# Side-chain substitutions in a minibinder against a MaoC-like domain

The binder covered a surface of a MaoC-like domain-containing protein from Alphaproteobacteria where largely hydrophobic helical patches lay beside polar loops and an exposed strand edge. Every structure and binding effect described here, however plausible, was computed rather than measured.

Target sequence: MTAVGDILPEFVVDPVDAEAMKEWAVFLHDPNPIHLDATVVQAKGLGDRVINQGPANVAYVMNMLAAAFPGATLTAIESRFVDNVYAGERVVASGAITAIADGAVTCTIALVAGDGRPVITGTASMRLP

Starting sequence of the 90-residue binder: MKRVRVRLENPSGEIIIDVDPEEEKKEAIEQYEELLDEFDELKERFKEQFPYEGVPYLYLVRLMQKLMQLMDEEYSPDGGTLISFEFIDD

A model of the two together, with the target as the first chain:
Amino acid sequence: MTAVGDILPEFVVDPVDAEAMKEWAVFLHDPNPIHLDATVVQAKGLGDRVINQGPANVAYVMNMLAAAFPGATLTAIESRFVDNVYAGERVVASGAITAIADGAVTCTIALVAGDGRPVITGTASMRLP
Amino acid sequence: MKRVRVRLENPSGEIIIDVDPEEEKKEAIEQYEELLDEFDELKERFKEQFPYEGVPYLYLVRLMQKLMQLMDEEYSPDGGTLISFEFIDD
């Protein structure tokens, strides 16, 4: 990882598991039933399957950053949420270096579900070791 | 002084808070302490779906959840929600 335009190693979850969402609910203290009960998702008009927690989606991006820049310190991250992740979907975190200067790296970040549906767009900055 | 600035913004409004990262890490560890033994088993069952083992990222995920609950108890990811973390050292 040495140049502007370099692609970060992807972080893949395949599939996003409804049982893991129950554990996320415990870790996050998140009682929202859209993560646990597909009939609630249907009743709200949001689809037919349980929906992954937004903080879990950001954690996948953070896992990509940690793998891409071992020993680096996160200094900023900005994430815009544009869609949901449903149980059973494959998700891919990706990014590209946009700037390198003075021991710091800035990159794009994205999380994409299914066959290309965007979920997160944003940027991140790291201080290299 | 080291701080983490957390911002959540959606069409309804904006929350910005500054926190001491060491206090938040301590609180996150305390909340998950009773699950530590089970956490290794959970990671083995659901590899790649839980945060890297480093505690630093768990507190950010927890802070995000807190803001989401304060702003809108039902998170709505329709392109209108922005969350950011900025690490400040002054």
């Amino acid at each position: 990882m040495t140049a502007v335009g370099d692609i970060l190693p992807e972080f893949v979850v395949d599939p996003v598991d409804a049982e893991a969402m129950k554990e996320w609910a415990v870790f996050l203290h998140d009682p929202n039933p859209i993560h646990l009960d597909a009939t609630v998702v249907q009743a709200k008009g949001l689809g037919d399957r349980v929906i992954n927690q937004g903080p879990a989606n950001v954690a996948y991006v953070m896992n990509m950053l940690a793998a891409a820049f071992p020993g680096a310190t996160l200094t900023a991250i900005e994430s815009r949420f544009v869609d949901n992740v449903y149980a059973g979907e494959r998700v891919v975190a990706s990014g590209a270096i946009t700037a390198i200067a003075d021991g710091a790296v800035t990159c794009t970040i994205a999380l994409v579900a299914g066959d290309g549906r965007p979920v997160i767009t944003g940027t991140a900055s790291m201080r290299l070791p | 002084m080291k701080r983490v600035r957390v911002r959540l913004e959606n069409p309804s409004g904006e929350i910005i808070i500054d926190v001491d990262p060491e206090e938040e890490k301590k609180e996150a560890i305390e909340q998950y302490e009773e699950l530590l033994d089970e956490f290794d088993e959970l990671k083995e069952r659901f590899k790649e779906q839980f945060p890297y083992e480093g505690v630093p990222y768990l507190y950010l995920v927890r802070l995000m959840q807190k803001l989401m609950q304060l702003m809108d108890e039902e998170y709505s990811p329709d392109g209108g929600t922005l969350i950011s973390f900025e690490f400040i050292d002054d």

Each step modified the working design, the best binder up to that point.

## Step 1: L60M

Leu60, in the binder's third helix, rested against target Met62. With methionine there, the design ranked about the same. The longer side chain also reached target Leu74, apparently to little benefit.

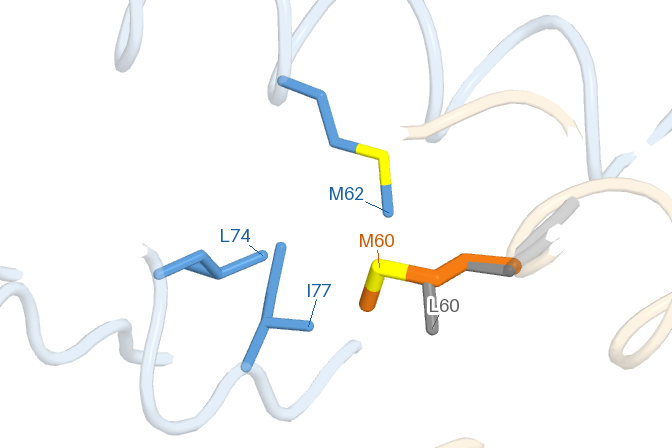
L60M beside target Met62, Leu74 and Ile77, with the old side chain gray, the new one orange and target residues blue. The close-ups each come from a single predicted structure, whose polar contacts are dashed; the description keeps to bonds found in a majority of the models.

## Step 2: E74R

This substitution reversed the charge of binder Glu74, a loop residue paired with target Lys44. The ranking hardly moved. Arginine found no lasting partner, suggesting that the salt bridge was dispensable.

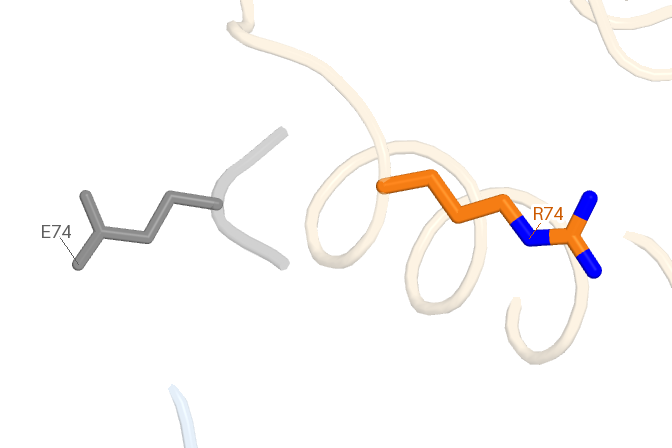
E74R, with the old binder superimposed on the new pose and no target residue near enough to draw.

## Step 3: E73Q

Glutamine replaced the binder's neighboring Glu73, which had no persistent target contact. The two designs performed alike in silico, probably because glutamine also stayed clear of the target.

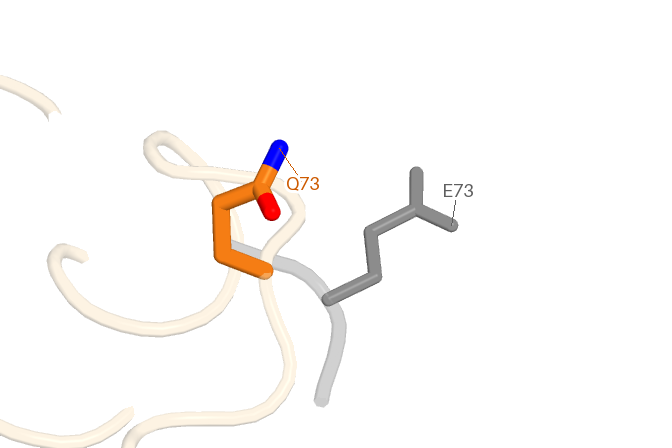
E73Q, with no target residue close enough to show.

## Step 4: M64W

Binder Met64, in the third helix, lay against target Gly54, Pro55, Val58 and Phe81. Tryptophan left the modelled interaction essentially unchanged. Its rings met the same residues, so the site seemed to accept bulk without rewarding it.

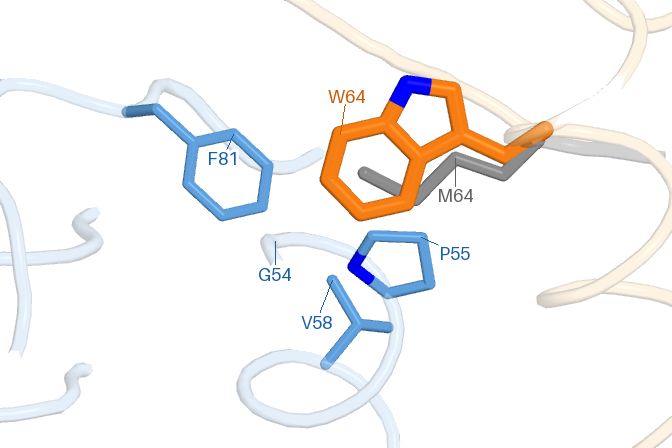
M64W among target Gly54, Pro55, Val58 and Phe81.

## Step 5: Y52F

Phenylalanine removed the hydroxyl of binder Tyr52, a third-helix residue that grazed target Asn63. The result was comparable by the score. The faint contact disappeared and had presumably contributed little.

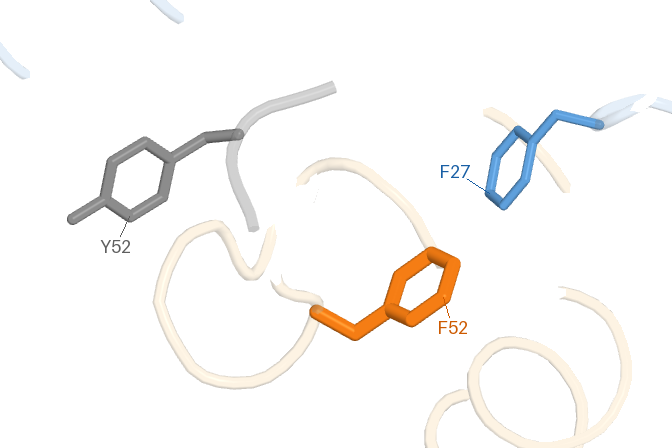
Y52F near target Phe27, with the old binder superimposed on the new pose.

## Step 6: Y32A

Tyr32, in the binder's first helix, brushed target Phe27. Trimming it to alanine made no appreciable difference to the ranking. Alanine kept no stable contact, implying that this design did not need the ring.

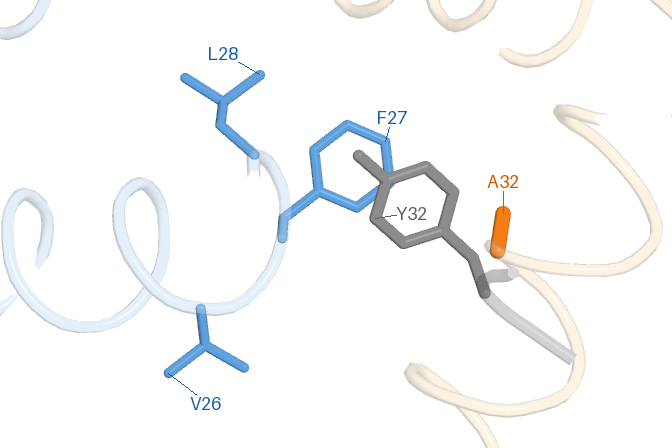
Y32A near target Val26, Phe27 and Leu28.

## Step 7: V61L, Q65G and P77D

In the binder's third helix, Val61 touched target Pro55 and Ala59, while Gln65 touched target Leu28 and Asp30. Binder loop residue Pro77 skimmed target Val82 and Asp83. Replacing all three produced a near tie.

Leu61 additionally reached target Trp24, Val58 and Met62, but Gly65 made only faint contacts and Asp77 none that lasted. Gains and losses may have cancelled.

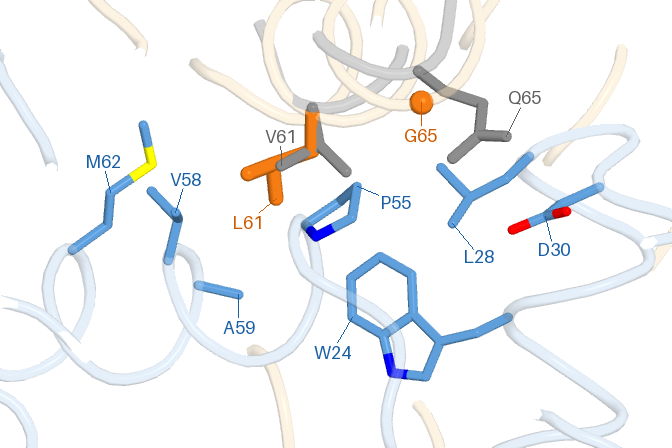
V61L and Q65G near target Trp24, Leu28, Asp30, Pro55 and Ala59.

## Step 8: V61D, Y75F and L82A

Binder Val61 sat against target Pro55 and Ala59, loop residue Tyr75 against target Phe81, and strand residue Leu82 against target Glu78 and Arg80. The triple substitution ranked worse.

Asp61 touched target Leu28 instead, Phe75 had no stable partner, and Ala82 retained only target Arg80. A carboxylate in a hydrophobic patch was a plausible cause, since burying charge costs hydration, but it was not tested alone.

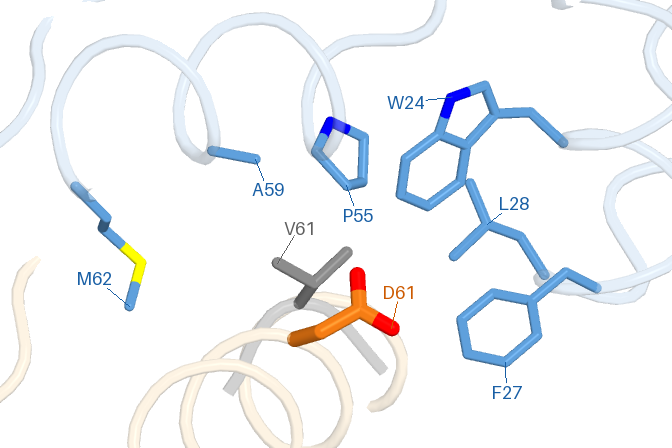
V61D among target Trp24, Phe27, Leu28, Pro55, Ala59 and Met62.

## Step 9: E48M

Glu48, in the binder's second helix, just reached target Phe11. Methionine performed about equally. It touched that ring just as lightly, probably too lightly for hydrophobicity to help.

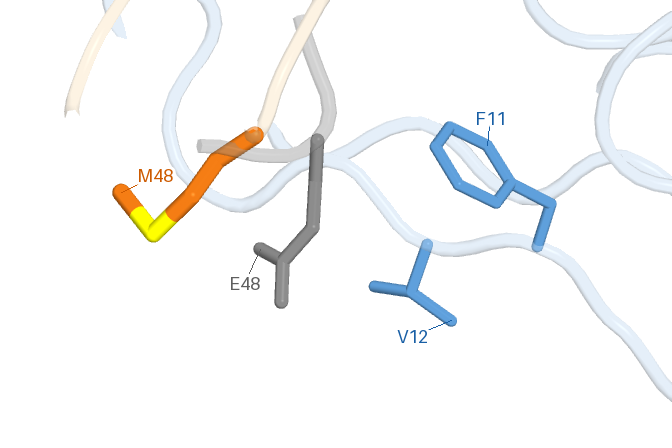
E48M near target Phe11 and Val12.

## Step 10: F87T

Phe87, in the binder's third strand, contacted target Leu74 and Thr75 and shared a backbone hydrogen bond with the latter. With threonine, the ranking held steady. The bond survived, and binder Phe85 now touched target Leu74, Thr75 and Ala76, perhaps compensating for the missing ring. The starting sequence remained the working design.

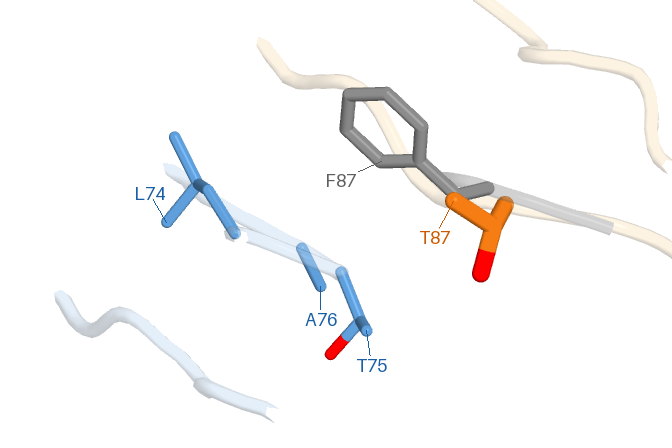
F87T beside target Leu74, Thr75 and Ala76.

## Step 11: Y57Q

Glutamine replaced binder Tyr57, which leaned from the third helix onto target Met62, Ala66 and Leu74. The modelled interaction got stronger, and this variant became the working design.

Gln57 itself only grazed target Met62. Elsewhere, binder Phe46 met target Glu23, binder Val61 met target Val58, and binder Arg62 hydrogen-bonded to the backbone of target Phe27. Removing the ring may have let the helices settle more favorably, although that hydrogen bond had also appeared in neutral steps.

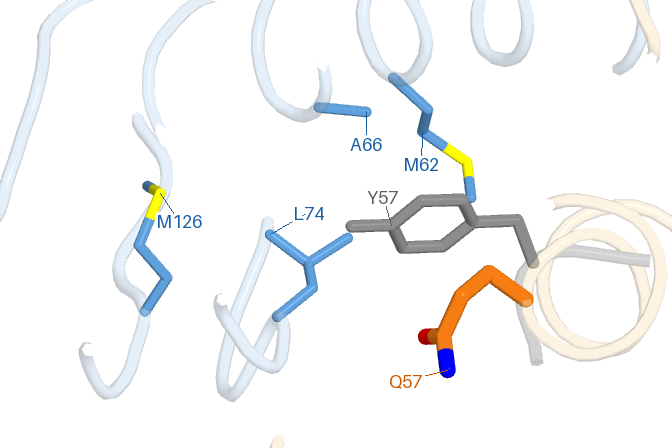
Y57Q near target Met62, Ala66, Leu74 and Met126.

## Step 12: E86N

Binder Glu86, in the third strand, lightly touched target Thr75 and Ala76. The asparagine variant underperformed in silico. Its own contacts were unchanged and did not explain the decline; the lost charge or asparagine's low strand propensity may have mattered.

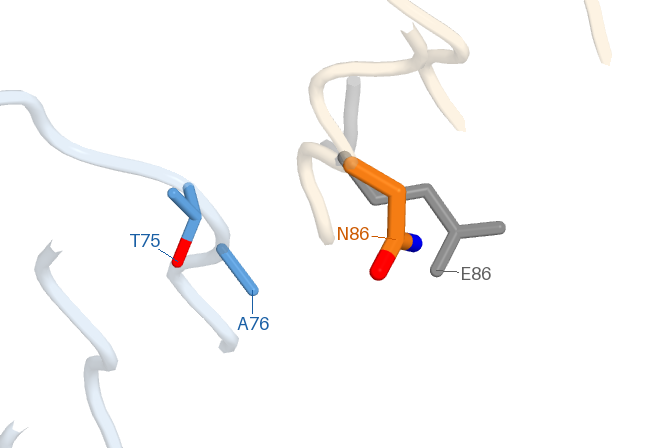
E86N beside target Thr75 and Ala76.

## Step 13: M64F, G79I and I83V

In the working design, binder Met64 now contacted only target Val58, and loop residue Gly79 skimmed target Arg80, Phe81 and Val82. Binder Ile83 touched target Phe81 and paired with the backbone of target Ser79. The combination was superior by the score and was carried forward.

Phe64 covered target Gly54, Pro55, Val58 and Phe81, while Ile79 lay against target Val82 and Asp83. Val83 kept its backbone bond but released target Phe81, and binder Ser76 gained a hydrogen bond to target His35. Fuller packing by the helix and loop probably helped, though no single substitution could be credited.

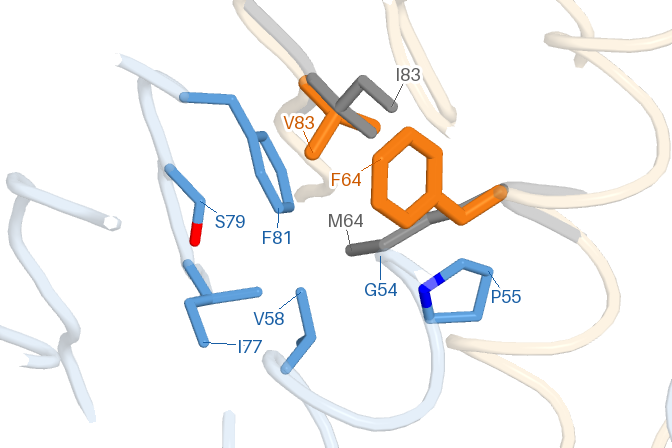
M64F and I83V near target Gly54, Pro55, Val58, Ser79 and Phe81.

## Step 14: Q65R, S76E and F85L

Binder Gln65 touched target Leu28 and Asp30, while loop residue Ser76 hydrogen-bonded to target His35 and, backbone to backbone, target Gly54. Binder Phe85 met target Ile77 through both side chain and backbone. Together, the substitutions ranked far worse.

Arg65 bonded to the backbone of target Leu28, and Leu85 preserved its predecessor's contacts. Glu76, however, lost the serine's hydrogen bonds and touched target Ile34 instead. A long, charged side chain may have dislodged the loop, although the other substitutions could have contributed.

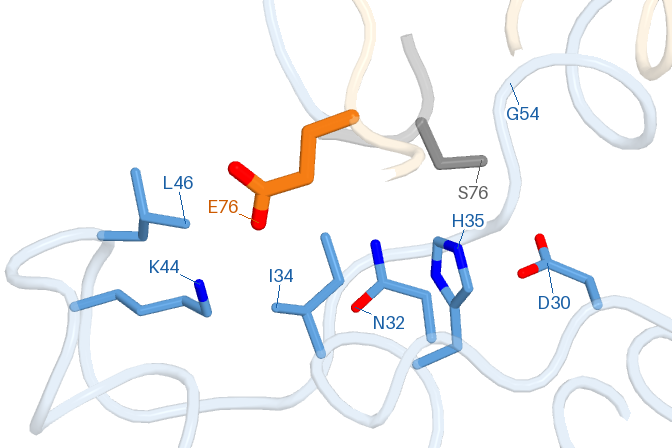
S76E near target Asp30, Asn32, Ile34, His35 and Gly54.

## Step 15: E38D, R62K and F85L

Binder Glu38, in the first helix, brushed target Val26. Binder Arg62 lay against target Phe27 and bonded to its backbone, and binder Phe85 paired with target Ile77. With all three replaced, the modelled interaction got weaker.

Asp38 had no lasting contact, whereas Lys62 and Leu85 kept the same partners. Binder Phe64 lost target Gly54 and Pro55, suggesting looser packing. F85L had now featured in two declines, which cast suspicion on it without isolating it.

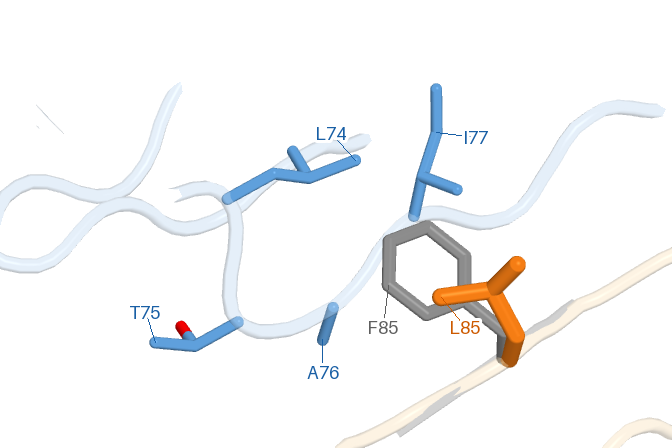
F85L beside target Leu74, Thr75, Ala76 and Ile77.

## Step 16: S84T

Threonine added a methyl group to binder Ser84, a strand residue resting on target Glu78. Neither design clearly outperformed the other. Thr84 only skimmed target Ile77 and Glu78, so close packing here seemed unimportant.

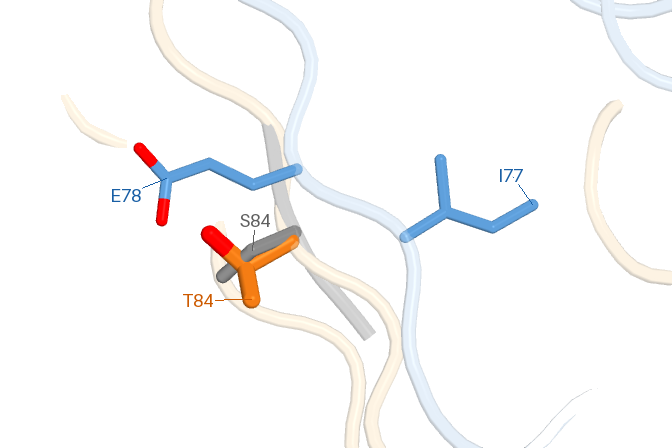
S84T beside target Ile77 and Glu78.

## Step 17: F87M

Binder Phe87 still touched target Leu74 and Thr75. A methionine there ranked much the same. Like threonine earlier, it lost target Leu74 but kept the packing and backbone bond with target Thr75, again suggesting that the ring was optional.

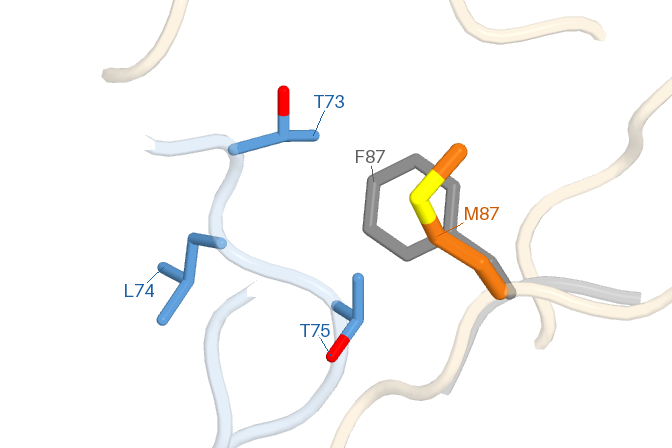
F87M near target Thr73, Leu74 and Thr75.

## Step 18: Y32M

Methionine replaced binder Tyr32, which still made glancing contact with target Phe27. The variant was inferior by the score and was set aside.

Met32 sat more firmly on that ring, but binder Leu35, Phe39 and Leu42 lost contact with target Glu23, Val26 and Glu19, respectively. Since alanine had been tolerated in the starting design, a helix shift caused by methionine seemed likelier than a need for tyrosine.

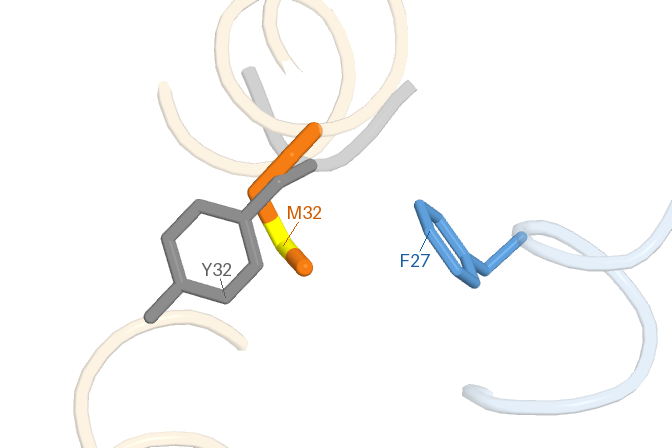
Y32M beside target Phe27.

## The final design: Y57Q, M64F, G79I and I83V

The best design combined the substitutions of steps 11 and 13. It ranked far better than the start, and its interface was predicted with confidence.

Final sequence: MKRVRVRLENPSGEIIIDVDPEEEKKEAIEQYEELLDEFDELKERFKEQFPYEGVPQLYLVRLFQKLMQLMDEEYSPDIGTLVSFEFIDD

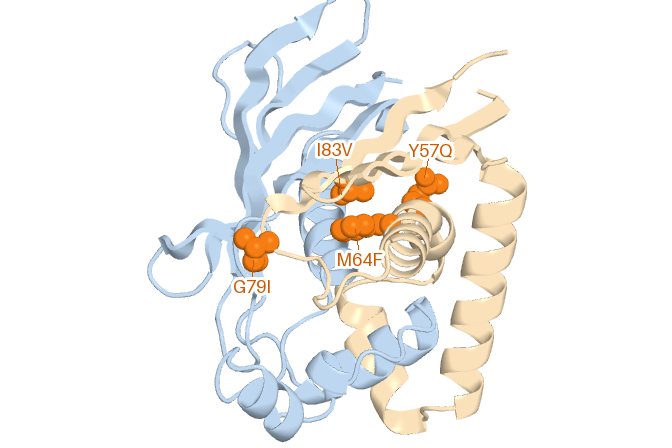
The final complex, with the target pale blue, the binder pale orange and the side chains from Y57Q, M64F, G79I and I83V as orange spheres.

## What this target wants from a binder

The predictions favored a hydrophobic helix face, with binder Val61 and Phe64 covering the patch around target Trp24, Pro55, Val58 and Phe81. Beside it, at binder position 57, glutamine was preferred to the bulkier tyrosine. In the binder's loop, the favored design had a small hydrogen-bonding serine at 76, facing target His35, and a branched hydrophobic residue at 79, facing target Val82.

Along the strand edge, binder residues 81, 83, 85 and 87 paired through their backbones with target Phe81, Ser79, Ile77 and Thr75. The best-ranked strand carried valine at 83, phenylalanine at 85 and glutamate at 86, while positions 84 and 87 tolerated the alternatives tried.

The predictions disfavored binder Asn86 and Met32, each tested alone. Charge at binder position 61, a long acidic side chain at 76 and leucine at 85 also appeared worth avoiding, though that evidence came only from combined substitutions.